# An antibody Fv against fructose-6-phosphate aldolase

The surface this antibody covers is a patch of β-strands and adjoining loops, with hydrophobic side chains flanked by charged ones. It belongs to fructose-6-phosphate aldolase from a Bacteroidota bacterium, and the sequence may represent just one domain.

Target: MYILKTKGTAKIPDYIQIRDDNFVLVNHFKANVSKQTLEKFNYIKNVNEFTEMMNNLEYGVLKKIE

Starting Fv: VH: QVQLQESGPGLVKPSETLSLTCTVSGGSVSSDYSYWGWIRQPPGKGLEWIGSILSSGNTFYNPSLKSRVTISVDTSKNQFSLKMNSMTAADTAVYYCARLTLQKKSSSTLVMDLALHYWGQGTLVTVSS VL: QSALTQPPSVSGAPGQRVAISCTGSSALIGDIFYIHWYQQLPRTAPKLLIYGNSKRPSGVPDRFSGSQSGTSASLVITGLQPEDEADYFCQSYLLLSDQAVFGTGTKVTVL

Backbone model:
């Protein structure tokens, strides 16, 4: 799977995209999403590590996960 | 070097289905980090993206055309194809196939820029009775 | 519809500088990351001229340059030559909607 961060504006937040190995969009959500919401995603094994990875992502770059 | 060549009829009757094929040479349609796309250009007008396909068979379509477009890939022939239903005079255009690519940045990262690095020569399709 | 607006035409004398803008609508904010540019000579297929906002493919002269800020981009041609007379299109891939979109196109005329 891949993760990607899109850059927002003053009115539109940053988004996180989850894409499969064929680059097909599986999910997207606001980058300021709560830990409680992240805990509901079955593909996230460690919410604290995932949050730190999201914060450090370069915009517009797909990063392989898992 | 990758080369792309469109083939198919240059004349289509109104209401009929356009069928075009793009043959890929000097590379594989199964190449990593590639989308295979169709673009059209009405005479004297701009470029319109029709849709793209991955070698996996996953497709992405222009929402305004989606209801009448089908793109497919045949990995054994190293080809991908366009079918467009219900052709009208407004669909008269030069049709191009192209390769859109992601850029590898590291072993685990890709730049998702999807520029059209390779274009076919184009084929004119006229819709006329 | 076209989500990227370009001027219909620009012109310059040989040796001059011309610039072509490519501007996304407010609806595309957050969806545009990379702008690419294509040169289309008369009666030919488009050719990639600039990708990833500012990168030149091999064989493209350094008198062509690109830049991007927000939802706007610019292609600059310095030292304008007669063979630069062509149509120029910008393009982006919209990451939120998974679409490629082209600009409206600009005809460059060399006076």
């Amino acid at each position: 799977m891949y993760i990607l961060k899109t850059k927002g504006t003053a009115k539109i937040p940053d988004y996180i995209q989850i894409r499969d190995d064929n680059f097909v969009l599986v999910n997207h959500f606001k980058a300021n999403v709560s830990k409680q919401t992240l805990e509901k995603f079955n593909y996230i094994k460690n919410v604290n590590e995932f949050t730190e990875m999201m914060n450090n992502l370069e915009y517009g770059v797909l990063k392989k996960i898992e | 070097q990758v080369q792309l060549q469109e083939s198919g009829p240059g004349l289509v009757k109104p209401s009929e289905t356009l069928s075009l094929t793009c043959t890929v040479s000097g590379g594989s349609v199964s190449s990593d980090y590639s989308y295979w796309g169709w673009i059209r250009q009405p005479p004297g007008k701009g470029l319109e993206w029709i849709g793209s396909i991955l070698s996996s068979g996953n497709t992405f379509y222009n929402p305004s055309l989606k209801s009448r477009v089908t793109i497919s890939v045949d990995t054994s022939k190293n080809q991908f194809s366009l079918k467009m239903n219900s052709m009208t005079a407004a669909d008269t255009a030069v049709y191009y196939c192209a390769r859109l690519t992601l850029q590898k940045k590291s072993s685990s990262t890709l730049v998702m820029d999807l520029a059209l690095h390779y274009w076919g020569q184009g084929t004119l399709v006229t819709v006329s009775s | 519809q076209s989500a990227l607006t370009q001027p219909p035409s620009v012109s310059g004398a040989p040796g001059q500088r011309v610039a072509i803008s490519c501007t996304g609508s407010s609806a595309l904010i957050g969806d545009i990351f990379y702008i690419h540019w294509y040169q289309q000579l008369p009666r030919t297929a488009p050719k990639l001229l600039i990708y990833g906002n500012s990168k030149r493919p091999s064989g493209v002269p350094d008198r062509f340059s690109g830049s991007q800020s927000g939802t706007s981009a610019s292609l600059v041609i310095t030292g304008l030559q007669p063979e630069d007379e062509a149509d120029y299109f910008c393009q982006s891939y919209l990451l939120l909607s998974d679409q490629a979109v082209f600009g409206t196109g600009t005809k460059v005329t060399v006076l």

HC and LC denote the binder's heavy and light chains, each numbered sequentially. At the outset, HC CDR3 pairs backbone to backbone with the target's G60, L62 and K64, while several HC side chains gather around the target's F23. Each design is made from the best so far, the working design. All structures here, and all gains, losses and ties, are computational estimates rather than measurements.

## The charged rim

The LC D98→Y variant is predicted to be a worse binder than the starting design. In LC CDR3, the aspartate forms a salt bridge with the target's R19. Tyrosine instead lies against target V24 and hydrogen-bonds to the backbone of L25, while HC N58 loses touch with V24. The new contacts apparently do not repay these losses, so the aspartate stays.

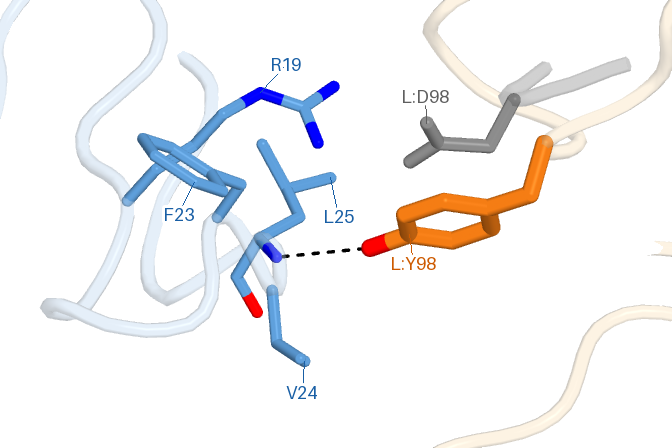
LC D98→Y near target R19, V24 and L25, with the old side chain gray, the new one orange and target residues blue. Throughout, dashed lines are the polar contacts of just the one model drawn; the description keeps to bonds found in a majority of the models.

With HC S106→T/S108→D in place, predicted binding is stronger than for the working design. Both lie in HC CDR3, where position 106 makes no steady contact before or after. Position 108 keeps its backbone hydrogen bond to target K64 and adds a salt bridge to K63. That charge pairing is a plausible source of the gain, though neither change is tried alone. Both are carried forward.

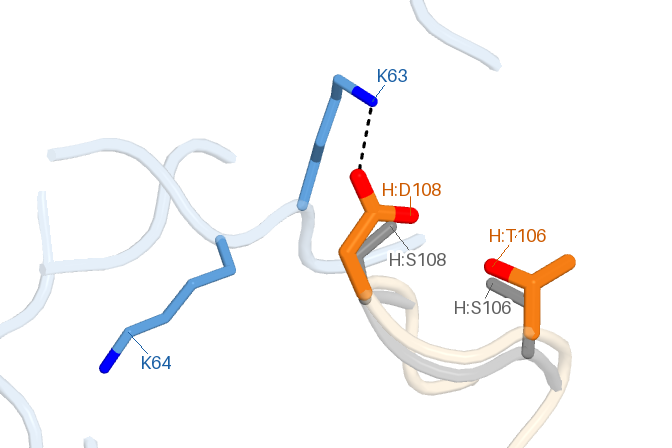
HC S106→T/S108→D with target K63 and K64.

If HC N58→Y/LC D98→Y is tested, it is expected to come out behind the working design. In HC CDR2, the larger Y58 extends its contact from target V24 to N22. But LC Y98 again gives up the R19 salt bridge, HC Y33 leaves target F23, and HC M112 loses its backbone bond to target G60. Whatever Y58 offers, it does not rescue the LC tyrosine.

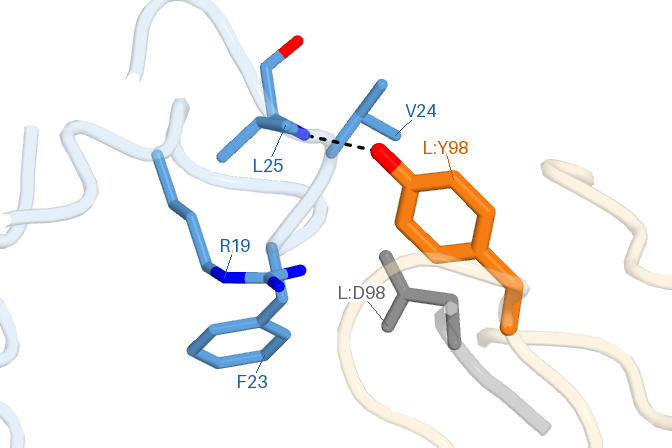
LC D98→Y with target R19, F23, V24 and L25.

## HC CDR3 and the hydrophobic centre

Next comes HC D108→Y/L110→W, and the computed outcome is essentially no change. Y108 forfeits the salt bridge to target K63. Where L110 touches target Y2, F23 and L62, tryptophan lies against Y2 and K64, and HC Y33 gains a hydrogen bond to Y2. Both positions retain their backbone bonds. Gains around Y2 may offset the losses, and the working design stands.

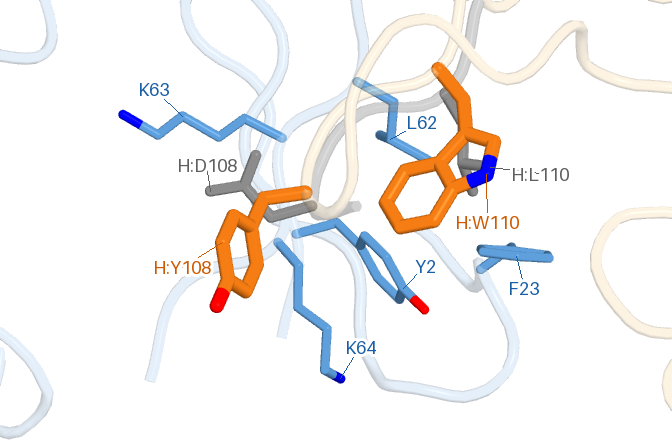
HC D108→Y/L110→W among target Y2, F23, L62, K63 and K64.

The HC L102→D/V111→F variant is predicted to engage the target far less strongly than the working design. L102 rests against target F23, and V111 only grazes G60. The variant cannot be placed on the target with confidence, so its contacts are unknown. A carboxylate beside a phenyl ring could be costly, as could extra bulk at 111, but the effects cannot be separated.

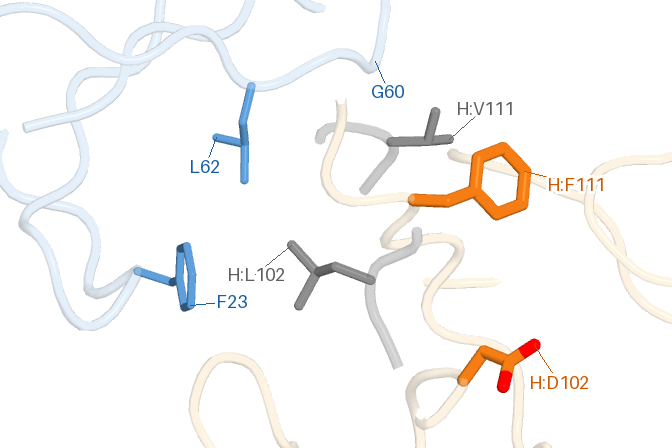
HC L102→D/V111→F laid onto the working design's pose, with target F23, G60 and L62.

If HC L102→W is made, binding is predicted to be poorer. Tryptophan keeps the contact with target F23 and reaches L62 as well. Elsewhere, however, HC L110 loses target Y2, HC M112 loses R19, and LC F33 loses Y59. I infer that the large ring unsettles its neighbours at a site that leucine already fits.

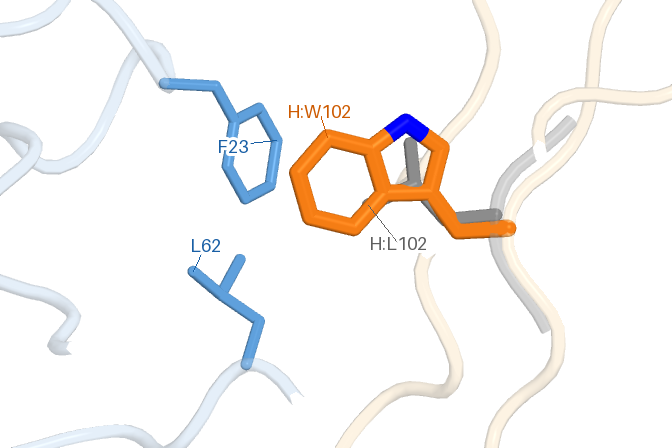
HC L102→W beside target F23 and L62.

The HC M112→F variant is a better binder than the working design, by prediction. Methionine and phenylalanine both contact target L4, R19 and L62, and both make the backbone bond to G60. Since the partners are unchanged, the gain may lie in fit: a flat, rigid ring could fill the space between the leucines and the arginine better than a flexible chain. F112 joins the working design.

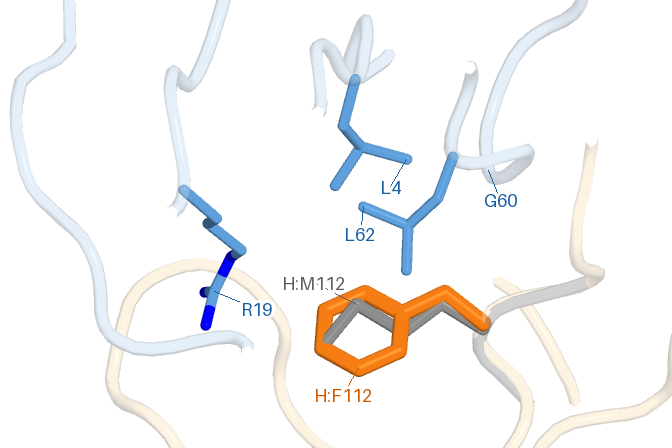
HC M112→F with target L4, R19, G60 and L62.

With HC L110→I/F112→L, modelled binding is weaker. I110 keeps its backbone bond to target L62 but no longer nestles against that residue. L112 retains only L62, losing target L4, R19 and the backbone bond to G60, and LC Y34 also lets go of G60. Both replacements are hydrophobic, which suggests that shape and reach matter here too.

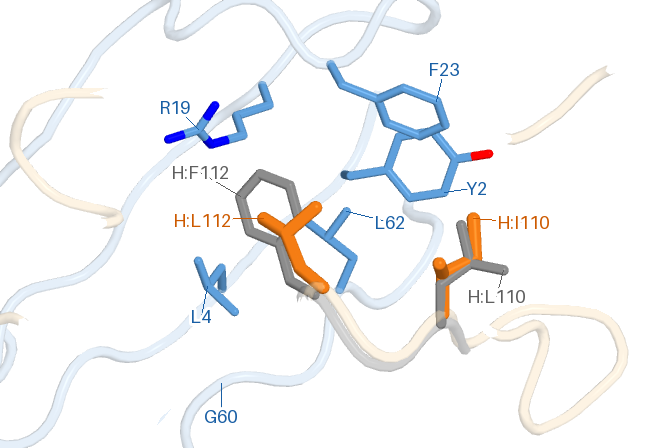
HC L110→I/F112→L among target Y2, L4, R19, F23, G60 and L62.

HC L110→M/F112→M is also expected to fall behind the working design. Each methionine keeps its predecessor's partners and backbone bond, although LC Y34 loses its hydrogen bond to target G60. The result agrees with the earlier preference for phenylalanine over methionine at 112, and leaves the effect of M110 uncertain.

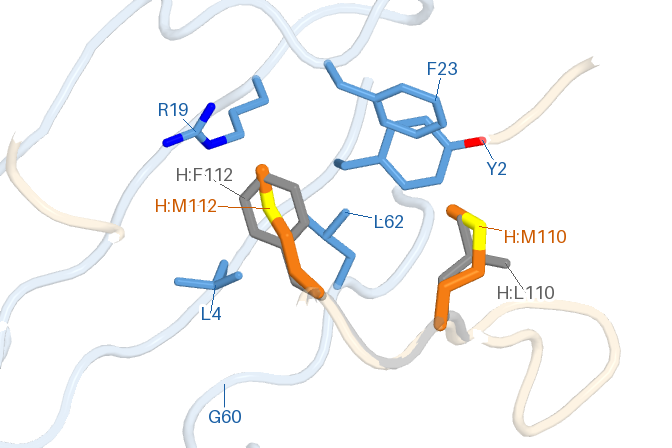
HC L110→M/F112→M with target Y2, L4, R19, F23, G60 and L62.

For HC F112→Y/LC D98→E, the computed outcome is a decline. Y112 preserves the phenylalanine's contacts and adds a hydrogen bond to target R19, while E98 maintains the salt bridge to that same arginine. The contacts do not explain the loss. The hydroxyl may be costly to bury, or the longer acid may fit less well, and neither is kept.

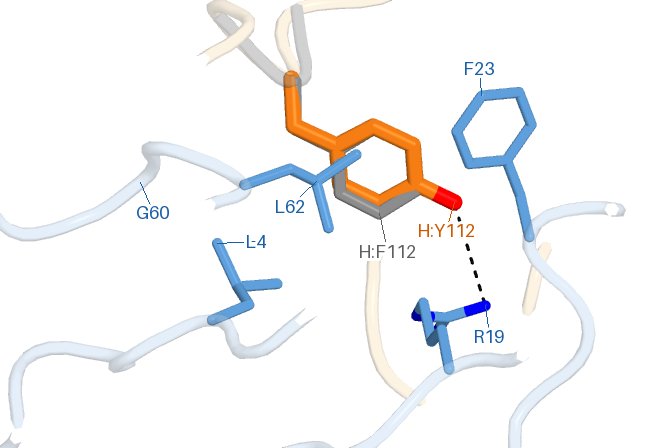
HC F112→Y with target L4, R19, F23, G60 and L62.

## LC CDR1 and the target's E58–G60 loop

The LC L28→N/F33→I variant is predicted to engage the target more strongly than the working design. Position 28 has no lasting contact in either form. F33 lies against target T6 and K7, whereas the smaller isoleucine settles against Y59 and G60. LC L95 gains contact with target L4, although LC Y34 loses its hydrogen bond to G60. A snugger seat for the LC is plausible, but the credit belongs to the pair, and both are carried forward.

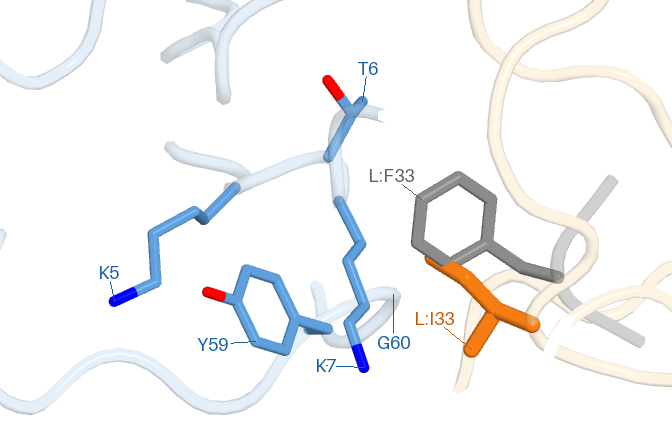
LC F33→I with target K5, T6, K7, Y59 and G60.

With HC N58→S/T109→K, binding is expected to be comparable. Serine only brushes target N22 and V24, where asparagine sits against V24. K109 keeps the threonine's contact with target V61, loses K63 and forms a salt bridge with E58. The new charge pair may merely balance the lost packing, and the working design is unchanged.

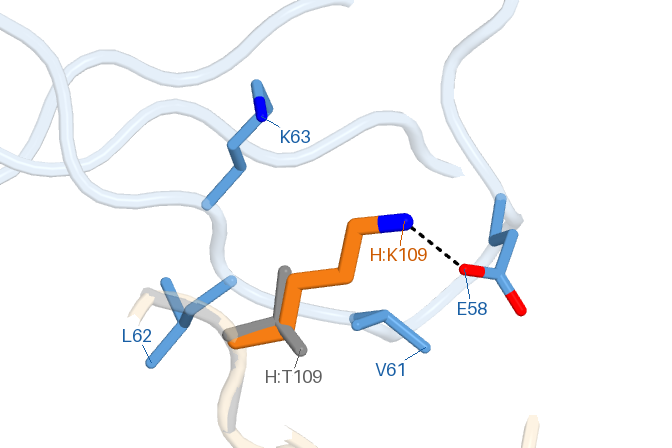
HC T109→K near target E58, V61, L62 and K63.

## Around the target's F23

The HC L102→K/LC D98→N variant is predicted to be a far worse binder than the working design. Lysine still touches target F23 but brings a charge to a hydrophobic site, and HC Y35 loses contact with that ring. N98 reduces the salt bridge with target R19 to a neutral hydrogen bond. Either change could hurt, and both may contribute.

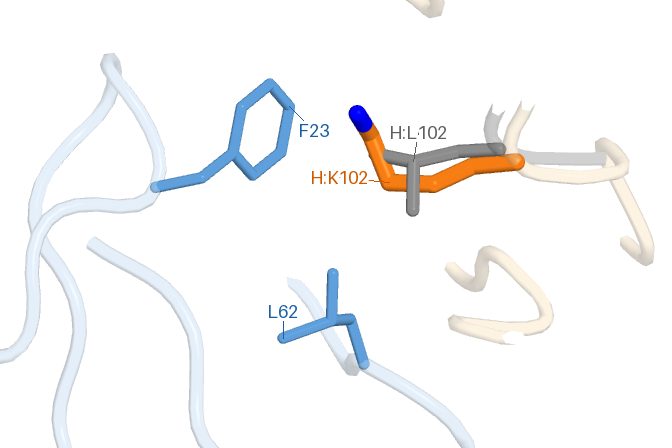
HC L102→K beside target F23 and L62.

With HC L102→Y in place, predicted binding is weaker. Tyrosine contacts target F23 as leucine does, but HC F112 trades target L4 and R19 for F23, and HC L54 loses target N22. As with tryptophan, an aromatic residue at 102 seems to hold its own contact at its neighbours' expense.

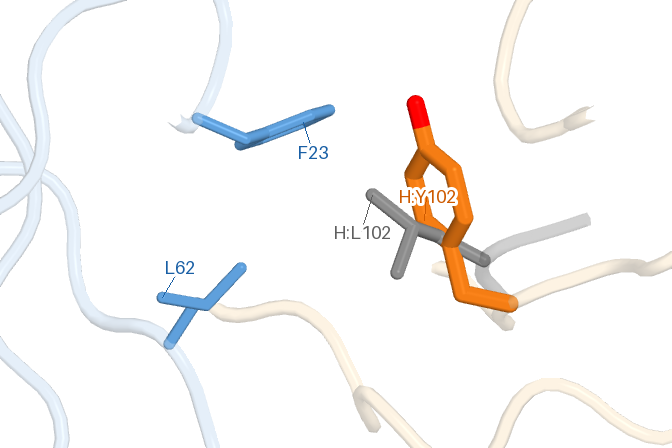
HC L102→Y with target F23 and L62.

HC Y33→L/L110→F is expected to come out about level with the working design. In HC CDR1, leucine takes over the tyrosine's contact with target F23. F110 keeps target Y2 and the backbone bond to L62, but gives up packing against F23 and L62. Both positions appear to allow some hydrophobic variation, at least together, and the changes are not adopted.

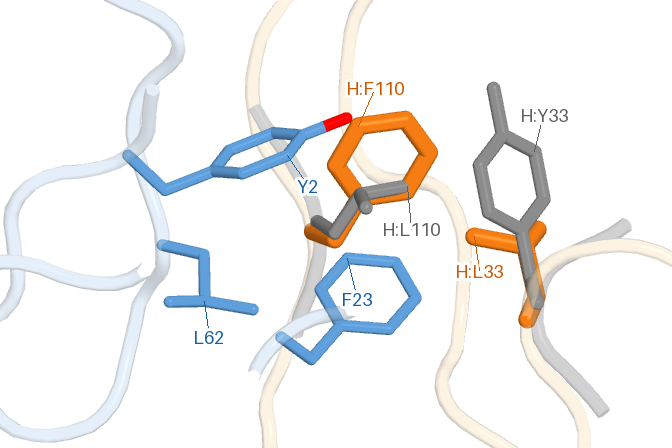
HC Y33→L/L110→F with target Y2, F23 and L62.

## What this surface favors

The best design carries HC S106→T/S108→D/M112→F and LC L28→N/F33→I. It is predicted to bind far better than the starting Fv, with a confidently modelled interface.

Final Fv: VH: QVQLQESGPGLVKPSETLSLTCTVSGGSVSSDYSYWGWIRQPPGKGLEWIGSILSSGNTFYNPSLKSRVTISVDTSKNQFSLKMNSMTAADTAVYYCARLTLQKKTSDTLVFDLALHYWGQGTLVTVSS VL: QSALTQPPSVSGAPGQRVAISCTGSSANIGDIIYIHWYQQLPRTAPKLLIYGNSKRPSGVPDRFSGSQSGTSASLVITGLQPEDEADYFCQSYLLLSDQAVFGTGTKVTVL

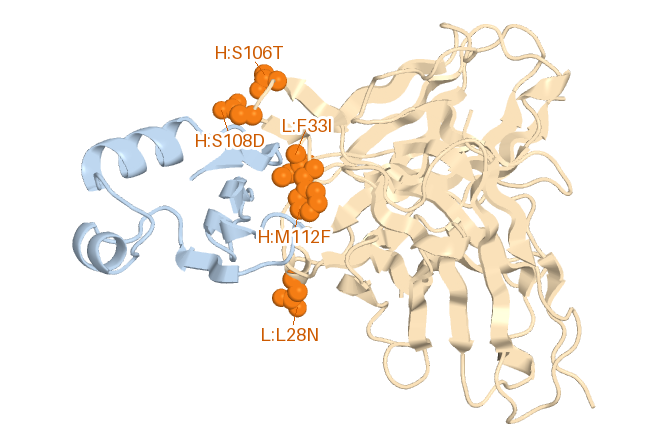
The whole final complex, with the target pale blue, the binder pale orange and side chains that differ from the start as orange spheres.

The predictions favor an HC CDR3 whose positions 108, 110 and 112 pair with the target backbone at K64, L62 and G60. The clearest side-chain preferences are phenylalanine at HC 112, against target L4, R19 and L62, and leucine at HC 102, beside target F23. HC Y33 and Y35 also flank that ring. Leucine suits HC 110, though aromatics there hold level in the combinations tried.

At the rim, the models favor aspartate at LC 98 opposite target R19, and retain HC K105 opposite target E58. Aspartate at HC 108, facing target K63, and isoleucine at LC 33, against target Y59 and G60, are also favored, though each arrives with a companion change.

The predictions argue against aromatic bulk at HC 102 and, less cleanly, against charge there. They also discourage replacing HC F112 or LC D98, and adding a contact at one position when it costs the neighbouring residues theirs.